The target is small ribosomal subunit protein bS6 from Acidobacteriota, shown here in a sequence that may be only one domain of it.

Target sequence: MRLYDIVALVTPDLNDEDAQKVASEYRKILSDGGAEIVKDETWGRRRLAFPILRKREAYYHYFQVSAEPAAIAETERRMKLSDQVLRHLAVRADLELKRAAKSAVRQREKAAKRPPRPPAPMAPTVPPPSAEASAPAEKGEPS

Starting nanobody, numbered sequentially along the chain: EVQLVESGGGLVQAGGSLRLSCVASGITLRSNILAWYRQPPGNERDWVATIIVSIPEYADSVKGRFTVSRDNAKNTLYLQMNSLEPEDTATYYCWDNDNEIWGQGTLVTVSS

Predicted starting complex, target first:
Amino acid sequence: MRLYDIVALVTPDLNDEDAQKVASEYRKILSDGGAEIVKDETWGRRRLAFPILRKREAYYHYFQVSAEPAAIAETERRMKLSDQVLRHLAVRADLELKRAAKSAVRQREKAAKRPPRPPAPMAPTVPPPSAEASAPAEKGEPS
Amino acid sequence: EVQLVESGGGLVQAGGSLRLSCVASGITLRSNILAWYRQPPGNERDWVATIIVSIPEYADSVKGRFTVSRDNAKNTLYLQMNSLEPEDTATYYCWDNDNEIWGQGTLVTVSS
């Protein structure tokens, strides 16, 4: 058995309860295939960080499982056939988990809580075209 | 003061390689979803790559040539760009999807 990270992106056309039912279906498929669920996290409805069709959002669900490769392959095969799963992603996590566990203990001990600083200005919709322009005008260039 | 700062851009010959870095500062939380976008001159911003926890995804135009990775201990996102082509010329931005924050960008110019 090997450790895997799996992320499923579920269509935003569902409500929260139906999206959770989709995640529960795949949890059951994993368990029925002999997987041991290590983590099972709903990250909720979030903006997509890459384009999928015309969707701007998806429900993100994260599993970390200990499983045989065949169980992962079957789960991904089922997700690929589903109209409700926009994308499925899976990778081996065993080396990264070991490093993350050690790092997390040290990080929690060393992390100092700081009061929130004032927020940065809103992210620009257009990056600045010039480093020295004091006026953010988009002037026409003479030919 | 939460900021993303890209670095590693510059001028490179076609067929060359370049490694971009994006360092987050002022954030006490690790983001699960990080991405690279690029804006070619005179064009709209295009998605390049995303990493979700440890899982990378790539745009078709860069798949096989670019590699996204992260170092959580350094709170840094990387983009390794190999076999660069002139159409890869753009300002590259990192995006923190959890906090909805853009970096300031780093210019990559690929000459023929």
């Amino acid at each position: 058995m090997r450790l895997y990270d799996i992320v499923a992106l579920v269509t935003p056309d569902l409500n929260d309860e139906d999206a959770q039912k989709v995640a529960s279906e795949y949890r059951k498929i994993l368990s029925d295939g002999g997987a041991e669920i290590v983590k099972d996290e709903t990250w909720g409805r979030r903006r997509l960080a890459f384009p999928i069709l015309r969707k701007r959002e998806a429900y993100y669900h994260y599993f970390q499982v200990s499983a045989e490769p065949a169980a992962i392959a079957e789960t991904e095969r089922r997700m690929k056939l589903s109209d409700q799963v926009l994308r499925h992603l899976a990778v081996r996590a065993d080396l990264e988990l070991k490093r993350a566990a050690k790092s997390a203990v040290r990080q929690r001990e060393k992390a100092a809580k700081r009061p929130p600083r004032p927020p940065a200005p809103m992210a620009p919709t257009v990056p600045p075209p010039s480093a020295e322009a004091s006026a953010p005008a988009e002037k026409g260039e003479p030919s | 003061e939460v900021q993303l700062v890209e670095s590693g851009g510059g001028l490179v010959q076609a067929g060359g390689s370049l490694r971009l870095s994006c360092v987050a500062s002022g954030i006490t939380l690790r983001s699960n979803i990080l991405a690279w976008y690029r804006q070619p001159p005179g064009n709209e911003r295009d998605w390049v790559a995303t990493i979700i926890v440890s899982i990378p995804e790539y745009a078709d135009s860069v798949k096989g040539r670019f590699t996204v990775s992260r170092d959580n201990a350094k709170n840094t996102l990387y983009l390794q760009m190999n076999s660069l082509e002139p159409e890869d010329t753009a300002t590259y931005y990192c995006w923190d999807n959890d906090n909805e924050i853009w970096g300031q960008g780093t210019l990559v110019t690929v000459s023929s």

Every structure and every gain or loss in binding described here was computed by a structure prediction model; nothing was measured in a laboratory.

What happens when the starting nanobody takes L29K in CDR1 and E57L in CDR2 together? The double mutant is a better predicted binder than the start and becomes the best design so far. Glu57 of the binder packs on the target's Phe50 and Leu89 and forms a salt bridge with its Arg87. Leu57 gives up that salt bridge but keeps both packing contacts, and a greasy side chain probably suits these two neighbors. Position 29 has no steady target contact before or after. The pose also shifts, and the binder's Arg30 gains a salt bridge with the target's Glu41, so the gain cannot be assigned to either substitution alone.

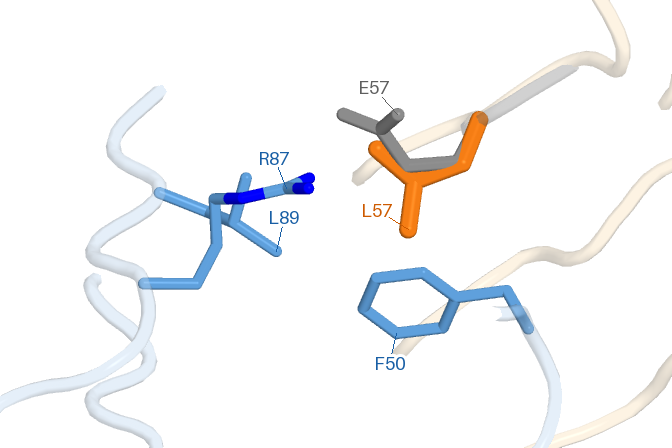
Close-up of E57L near target residues Phe50, Arg87 and Leu89, with the old side chain in gray, the new one in orange and the target in blue. Each close-up shows one of several predicted models, with close polar atoms joined by dashes; the text follows the consensus of the predictions, so the two can differ.

Can Leu57 become methionine while Ile33 in CDR1 becomes alanine (L57M with I33A)? This mutant is computed to be far poorer than the best design so far, which stays as it was. Before the change, Ile33 packs on the target's Trp43 and Tyr60, while Leu57 covers Phe50 and Leu89. Afterward the model cannot place either new side chain dependably. Alanine is much smaller than isoleucine, so it probably leaves Trp43 and Tyr60 less well covered, though the share owed to methionine stays unknown.

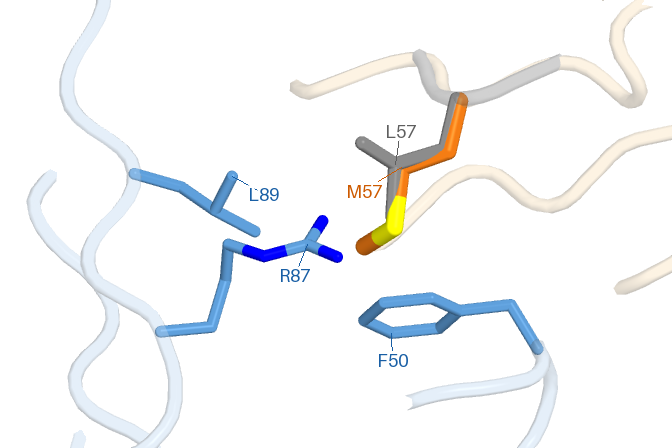
Close-up of L57M near target residues Phe50, Arg87 and Leu89.

How does the interface respond to I55W in CDR2 combined with N97D in CDR3? There is essentially no change in predicted binding, and the best design so far is kept. Ile55 packs on the target's Asp5, Val7, Leu89 and Val91; Trp55 holds only Leu89 and Val91. Asn97 uses its side chain to hydrogen-bond the backbone of Arg47 and also packs on Ala49, whereas Asp97 forms a salt bridge with Arg46. The new charge pairing may offset the contacts that are lost, but the whole pose differs, so this is a loose reading.

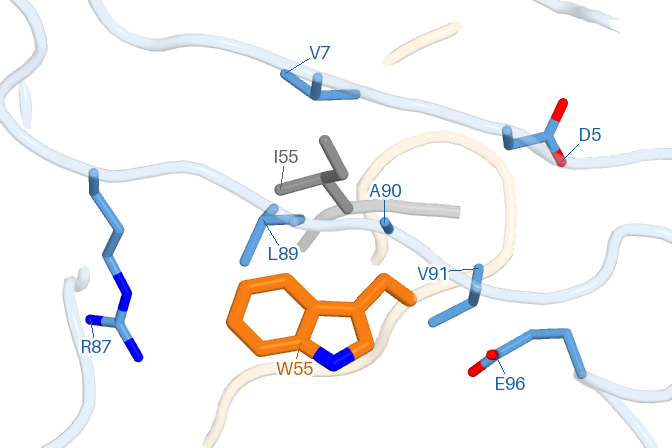
Close-up of I55W near target residues Asp5, Val7, Arg87, Leu89, Ala90, Val91 and Glu96.

What if I33L in CDR1 is paired with I52Y in CDR2? The pair is computed to be strongly unfavorable, and the best design so far does not change. Ile33 sits against the target's Trp43 and Tyr60, and Ile52 against Val7, Trp43 and Phe50. Neither replacement receives a reliable position in the model. Tyrosine is larger than isoleucine and carries a polar hydroxyl, so it may fit poorly among those hydrophobic residues; leucine's part cannot be separated out.

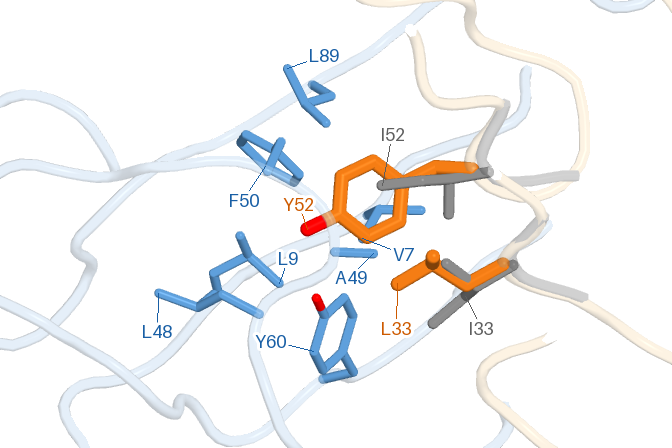
Close-up of I52Y and I33L near target residues Val7, Leu9, Leu48, Ala49, Phe50, Tyr60 and Leu89.

Does the binder tolerate N32Y in CDR1 together with I52M in CDR2? The mutant is a far poorer predicted binder than the best design so far, which carries on. Yet the contacts look reasonable. Tyr32 still packs on the target's Trp43, as Asn32 does. Met52 keeps Val7 and Phe50 and adds Tyr60 and Leu89, losing only the Trp43 contact that Ile52 makes. The pose shifts, but these contacts do not explain so large a drop.

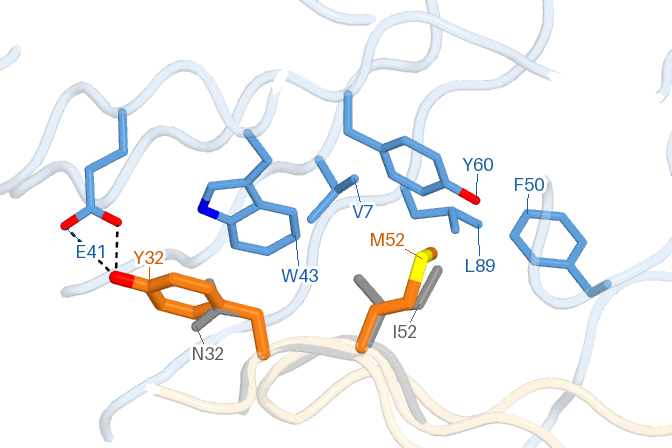
Close-up of I52M and N32Y near target residues Val7, Glu41, Trp43, Phe50, Tyr60 and Leu89.

What follows from trimming two CDR side chains at once, with I33G in CDR1 and I55V in CDR2? Predicted binding falls by a large margin, so the best design so far remains in place. Ile33 covers the target's Trp43 and Tyr60, and Ile55 reaches Asp5, Val7, Leu89 and Val91. With the substitutions, the model is unsure where both positions lie. Glycine has no side chain to rest against Trp43 and Tyr60, which is a likely part of the loss; valine is a milder change whose own effect is not isolated.

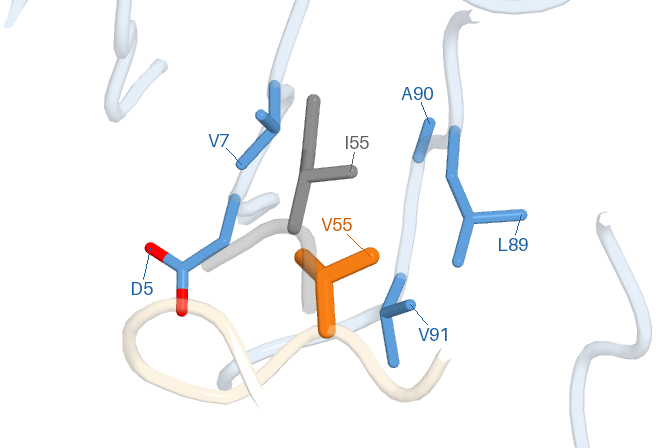
Close-up of I55V near target residues Asp5, Val7, Leu89, Ala90 and Val91.

Could V53Y in CDR2 work alongside D98N in CDR3? This mutant is computed to be far less favorable, and the best design so far stands. There, Val53 packs on the target's Trp43 and Tyr62, while Asp98 makes a salt bridge with Arg46. No trustworthy placement emerges for Tyr53 or Asn98. Asparagine is neutral and cannot replace the salt bridge, which probably contributes, but the tyrosine arrives at the same time and may matter as much.

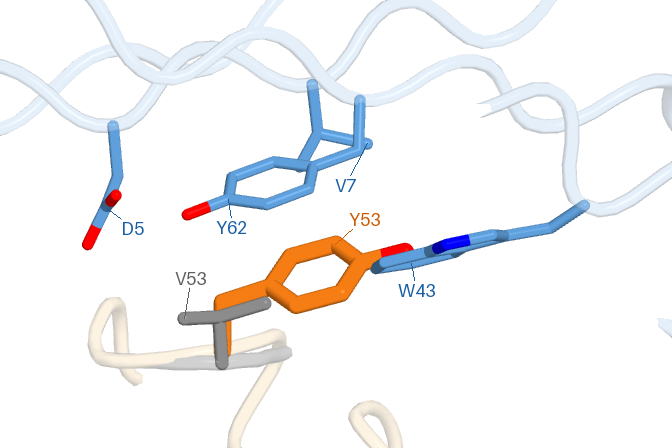
Close-up of V53Y near target residues Asp5, Val7, Trp43 and Tyr62.

What does the neighboring CDR3 pair N97D and D98S do, moving the acidic residue one place along the loop? The mutant is a poorer predicted binder, and the best design so far is retained. Asp97 does pick up a salt bridge with the target's Arg46, plus a hydrogen bond from its own backbone to that residue. Asn97's side-chain hydrogen bond to the backbone of Arg47 and its packing on Ala49 disappear, however, and Ser98 has only a faint contact with Arg46. As the pose shifts, Trp47 and Thr50 both lose their hydrogen bonds to the backbone of Ala49; Trp47 also leaves Pro51, though it now packs on Ala49. The restored charge pair seems not to make up for these losses.

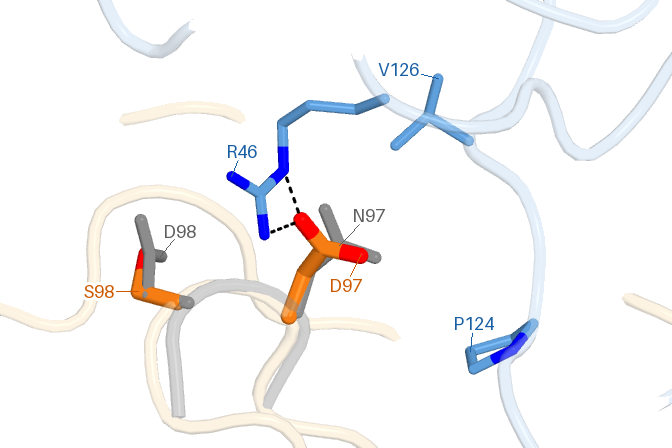
Close-up of N97D and D98S near target residues Arg46, Pro124 and Val126.

How do I33M in CDR1 and I55T in CDR2 fare as a pair? They are computed to be unfavorable, leaving the best design so far unchanged. Met33 keeps Ile33's packing on the target's Trp43 and Tyr60 and adds Pro127. Thr55 hydrogen-bonds Asp5 and packs on Val91 and Ala93, but loses Ile55's packing on Val7 and Leu89. Threonine is smaller and more polar than isoleucine, so it probably serves those greasy residues less well. The pose is different, and methionine's share remains open.

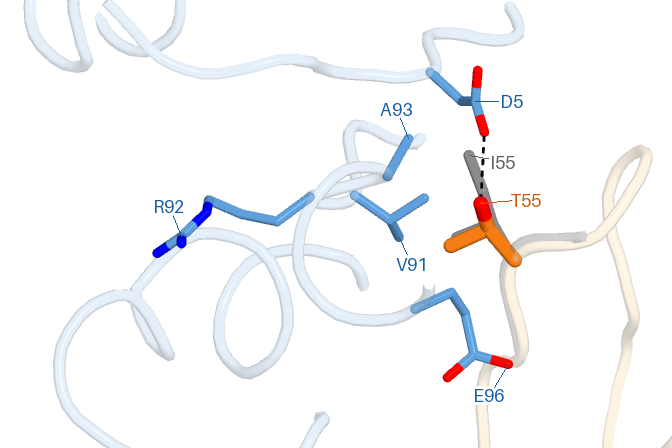
Close-up of I55T near target residues Asp5, Val91, Arg92, Ala93 and Glu96.

Is there room for I52P in CDR2 and N97L in CDR3? Set against the best design so far, which is kept, the mutant is a much poorer predicted binder. Ile52 normally packs on the target's Val7, Trp43 and Phe50, and Asn97 holds the backbone of Arg47 while touching Ala49. The model finds no firm position for Pro52 or Leu97. Leucine's side chain cannot form asparagine's hydrogen bond, a plausible part of the loss, but the pairing hides how much is due to proline.

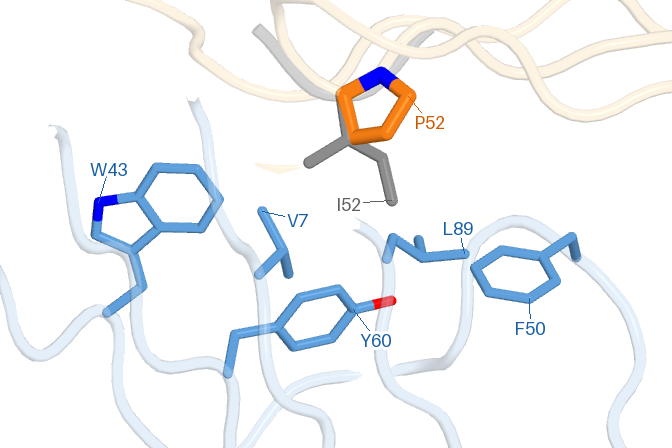
Close-up of I52P near target residues Val7, Trp43, Phe50, Tyr60 and Leu89.

What comes of I33L in CDR1 combined with D98H in CDR3? Its predicted binding is far weaker, and the best design so far goes forward again. Ile33's packing on the target's Trp43 and Tyr60 and Asp98's salt bridge with Arg46 are both replaced by uncertain placements. Histidine lacks aspartate's negative charge, so the attraction to Arg46 is probably lost. Whether leucine would be harmful by itself cannot be told.

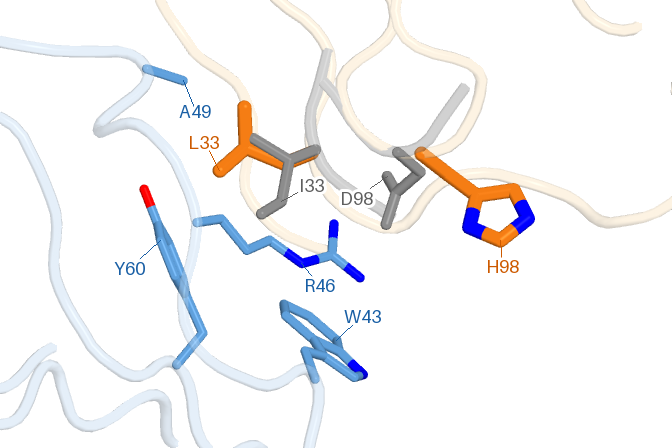
Close-up of I33L and D98H near target residues Trp43, Arg46, Ala49 and Tyr60.

How does CDR2 behave with T50I and S54R together? The mutant is computed to be unfavorable compared with the best design so far, which holds its place. Arg54 replaces Ser54's hydrogen bond to the target's Asp5 with a salt bridge and also packs on Glu96. Ile50 still packs on Phe50 and now on Ala49, but lacks Thr50's side-chain hydrogen bond to the backbone of Ala49. The pose shifts: Tyr37 takes up contacts with Ala49, while Trp47 loses its hydrogen bond there and its packing on Pro51, and Ile52 leaves Phe50. The added charge pair apparently does not repay these losses.

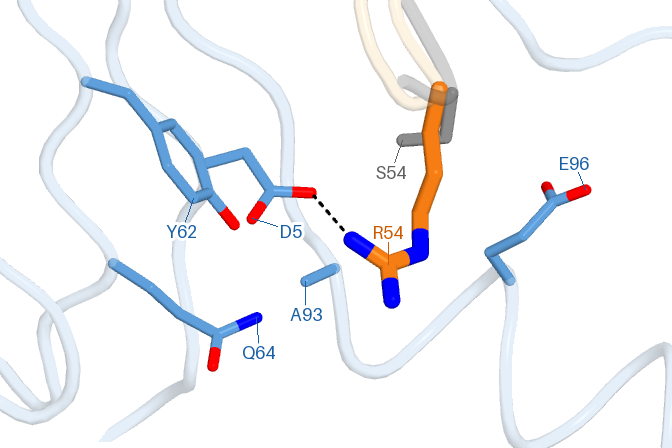
Close-up of S54R near target residues Asp5, Tyr62, Gln64, Ala93 and Glu96.

What if CDR1 loses two larger side chains through R30G and I33A? This is a far poorer predicted binder, and the best design so far survives intact. In it, Arg30 makes a salt bridge with the target's Glu41, although the like-charged Lys39 is close by, and Ile33 packs on Trp43 and Tyr60. Neither Gly30 nor Ala33 is placed with confidence. Glycine cannot supply the charge that pairs with Glu41, which may be part of the reason, but the two changes are not separated.

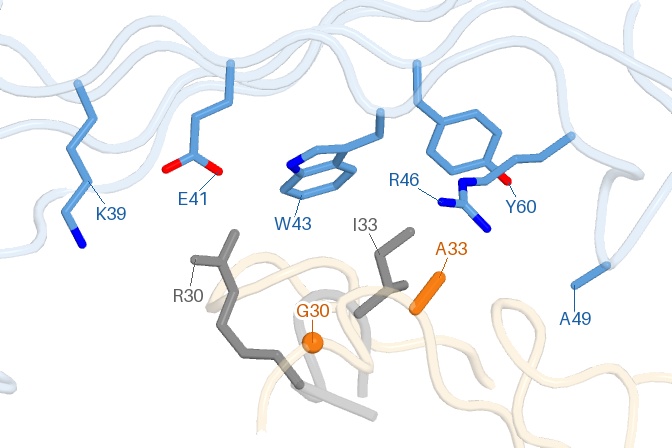
Close-up of I33A and R30G near target residues Lys39, Glu41, Trp43, Arg46, Ala49 and Tyr60.

And if R30A in CDR1 is joined by T50S in CDR2? Predicted binding again drops steeply, with the best design so far carried on. Ala30 has no steady target contact, so the salt bridge with Glu41 is gone. Thr50 hydrogen-bonds the backbone of the target's Ala49 and packs on Phe50; Ser50 makes only slight contact with Ala49. The pose shifts, with Trp47 now packing on Ala49 and Asn97 no longer doing so. Serine is smaller than threonine, which may weaken the packing, but the combined result credits neither substitution.

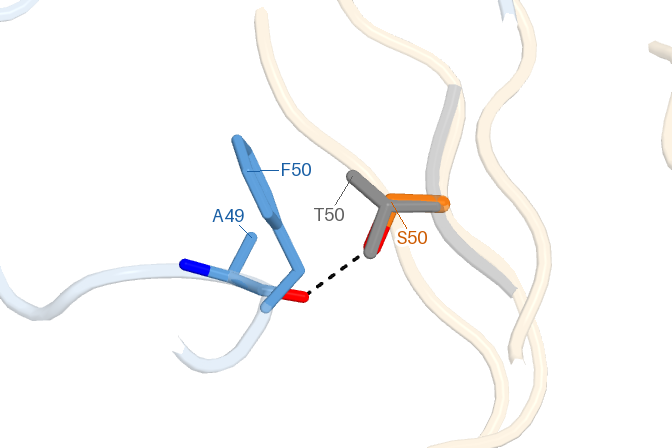
Close-up of T50S near target residues Ala49 and Phe50.

Would I55F in CDR2 and D98R in CDR3 suit the same surface? The mutant is computed to be strongly unfavorable, and the best design so far is untouched. Ile55's packing on the target's Asp5, Val7, Leu89 and Val91 and Asp98's salt bridge with Arg46 give way to positions the model cannot settle. Arg98 would bring positive charge toward a positive Arg46, a likely source of repulsion. Phenylalanine's effect is not resolved.

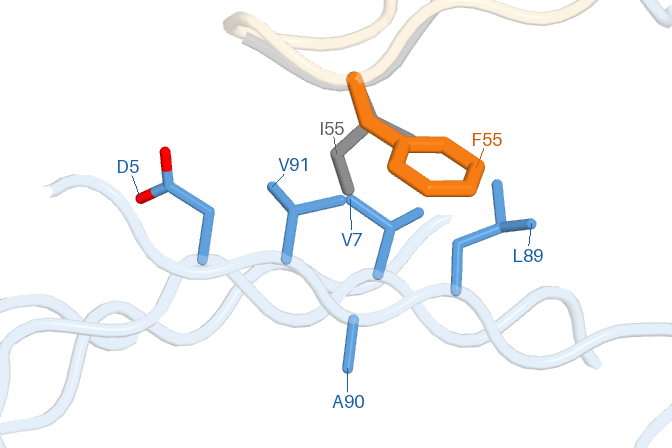
Close-up of I55F near target residues Asp5, Val7, Leu89, Ala90 and Val91.

What do N32H in CDR1 and P56T in CDR2 change? This mutant is a better predicted binder and becomes the best design so far. His32 packs on the target's Trp43, just as Asn32 does, and position 56 has no steady target contact before or after. The pose shifts, but these contacts do not explain the gain, and the two substitutions are not separated.

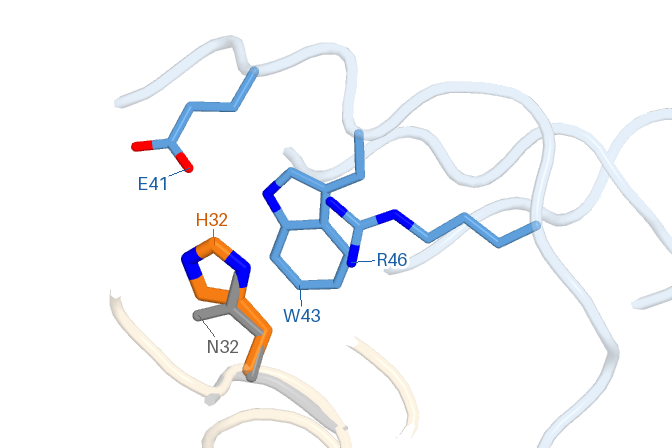
Close-up of N32H near target residues Glu41, Trp43 and Arg46.

Which design, then, is the overall best? It is this last one, carrying L29K, E57L, N32H and P56T, and it is a far better predicted binder than the starting nanobody.

Final sequence: EVQLVESGGGLVQAGGSLRLSCVASGITKRSHILAWYRQPPGNERDWVATIIVSITLYADSVKGRFTVSRDNAKNTLYLQMNSLEPEDTATYYCWDNDNEIWGQGTLVTVSS

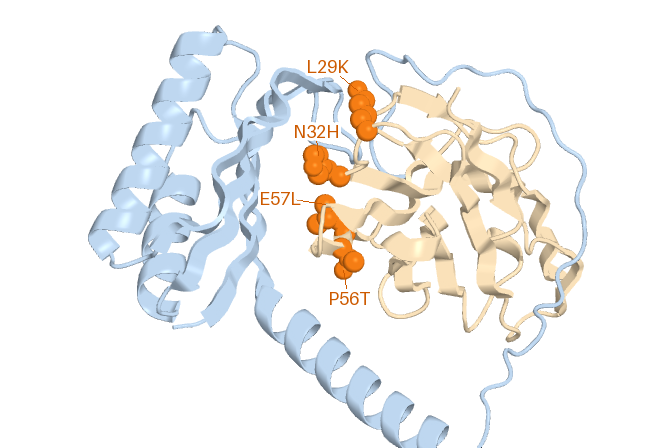
The whole final complex, with the target in pale blue, the binder in pale orange and the side chains that differ from the start as orange spheres.

What does this target want from a binder? The predictions favor a hydrophobic center. Ile33 and Ile52 cover Trp43 together, with Ile33 also on Tyr60 and Ile52 on Val7 and Phe50. Every replacement tried at either position came in a losing pair, so keeping both isoleucines is the safer choice, though none was tested alone. Val53 adds packing on Trp43 and Tyr62. Ile55 meets Val7, Leu89 and Val91; tryptophan there held level in one pair, while valine, threonine and phenylalanine appeared only in losing ones. Leucine at 57 suits Phe50 and Leu89.

Around that center, polar side chains have specific work. Asp98 pairs with Arg46, and each pair that removed its negative charge lost ground, so neutral or positive residues are best avoided there. Asn97 holds the backbone of Arg47; aspartate was tolerated in one pair, but leucine was in a failing one. Thr50 and the framework's Trp47 hold the backbone of Ala49, and Ser54 bonds with Asp5. At position 32, histidine sits in the best design, while tyrosine fell in a pair with I52M. Arg30 is worth keeping with more caution: both pairs that removed it did badly, yet its salt bridge with Glu41 is not among the final model's listed contacts.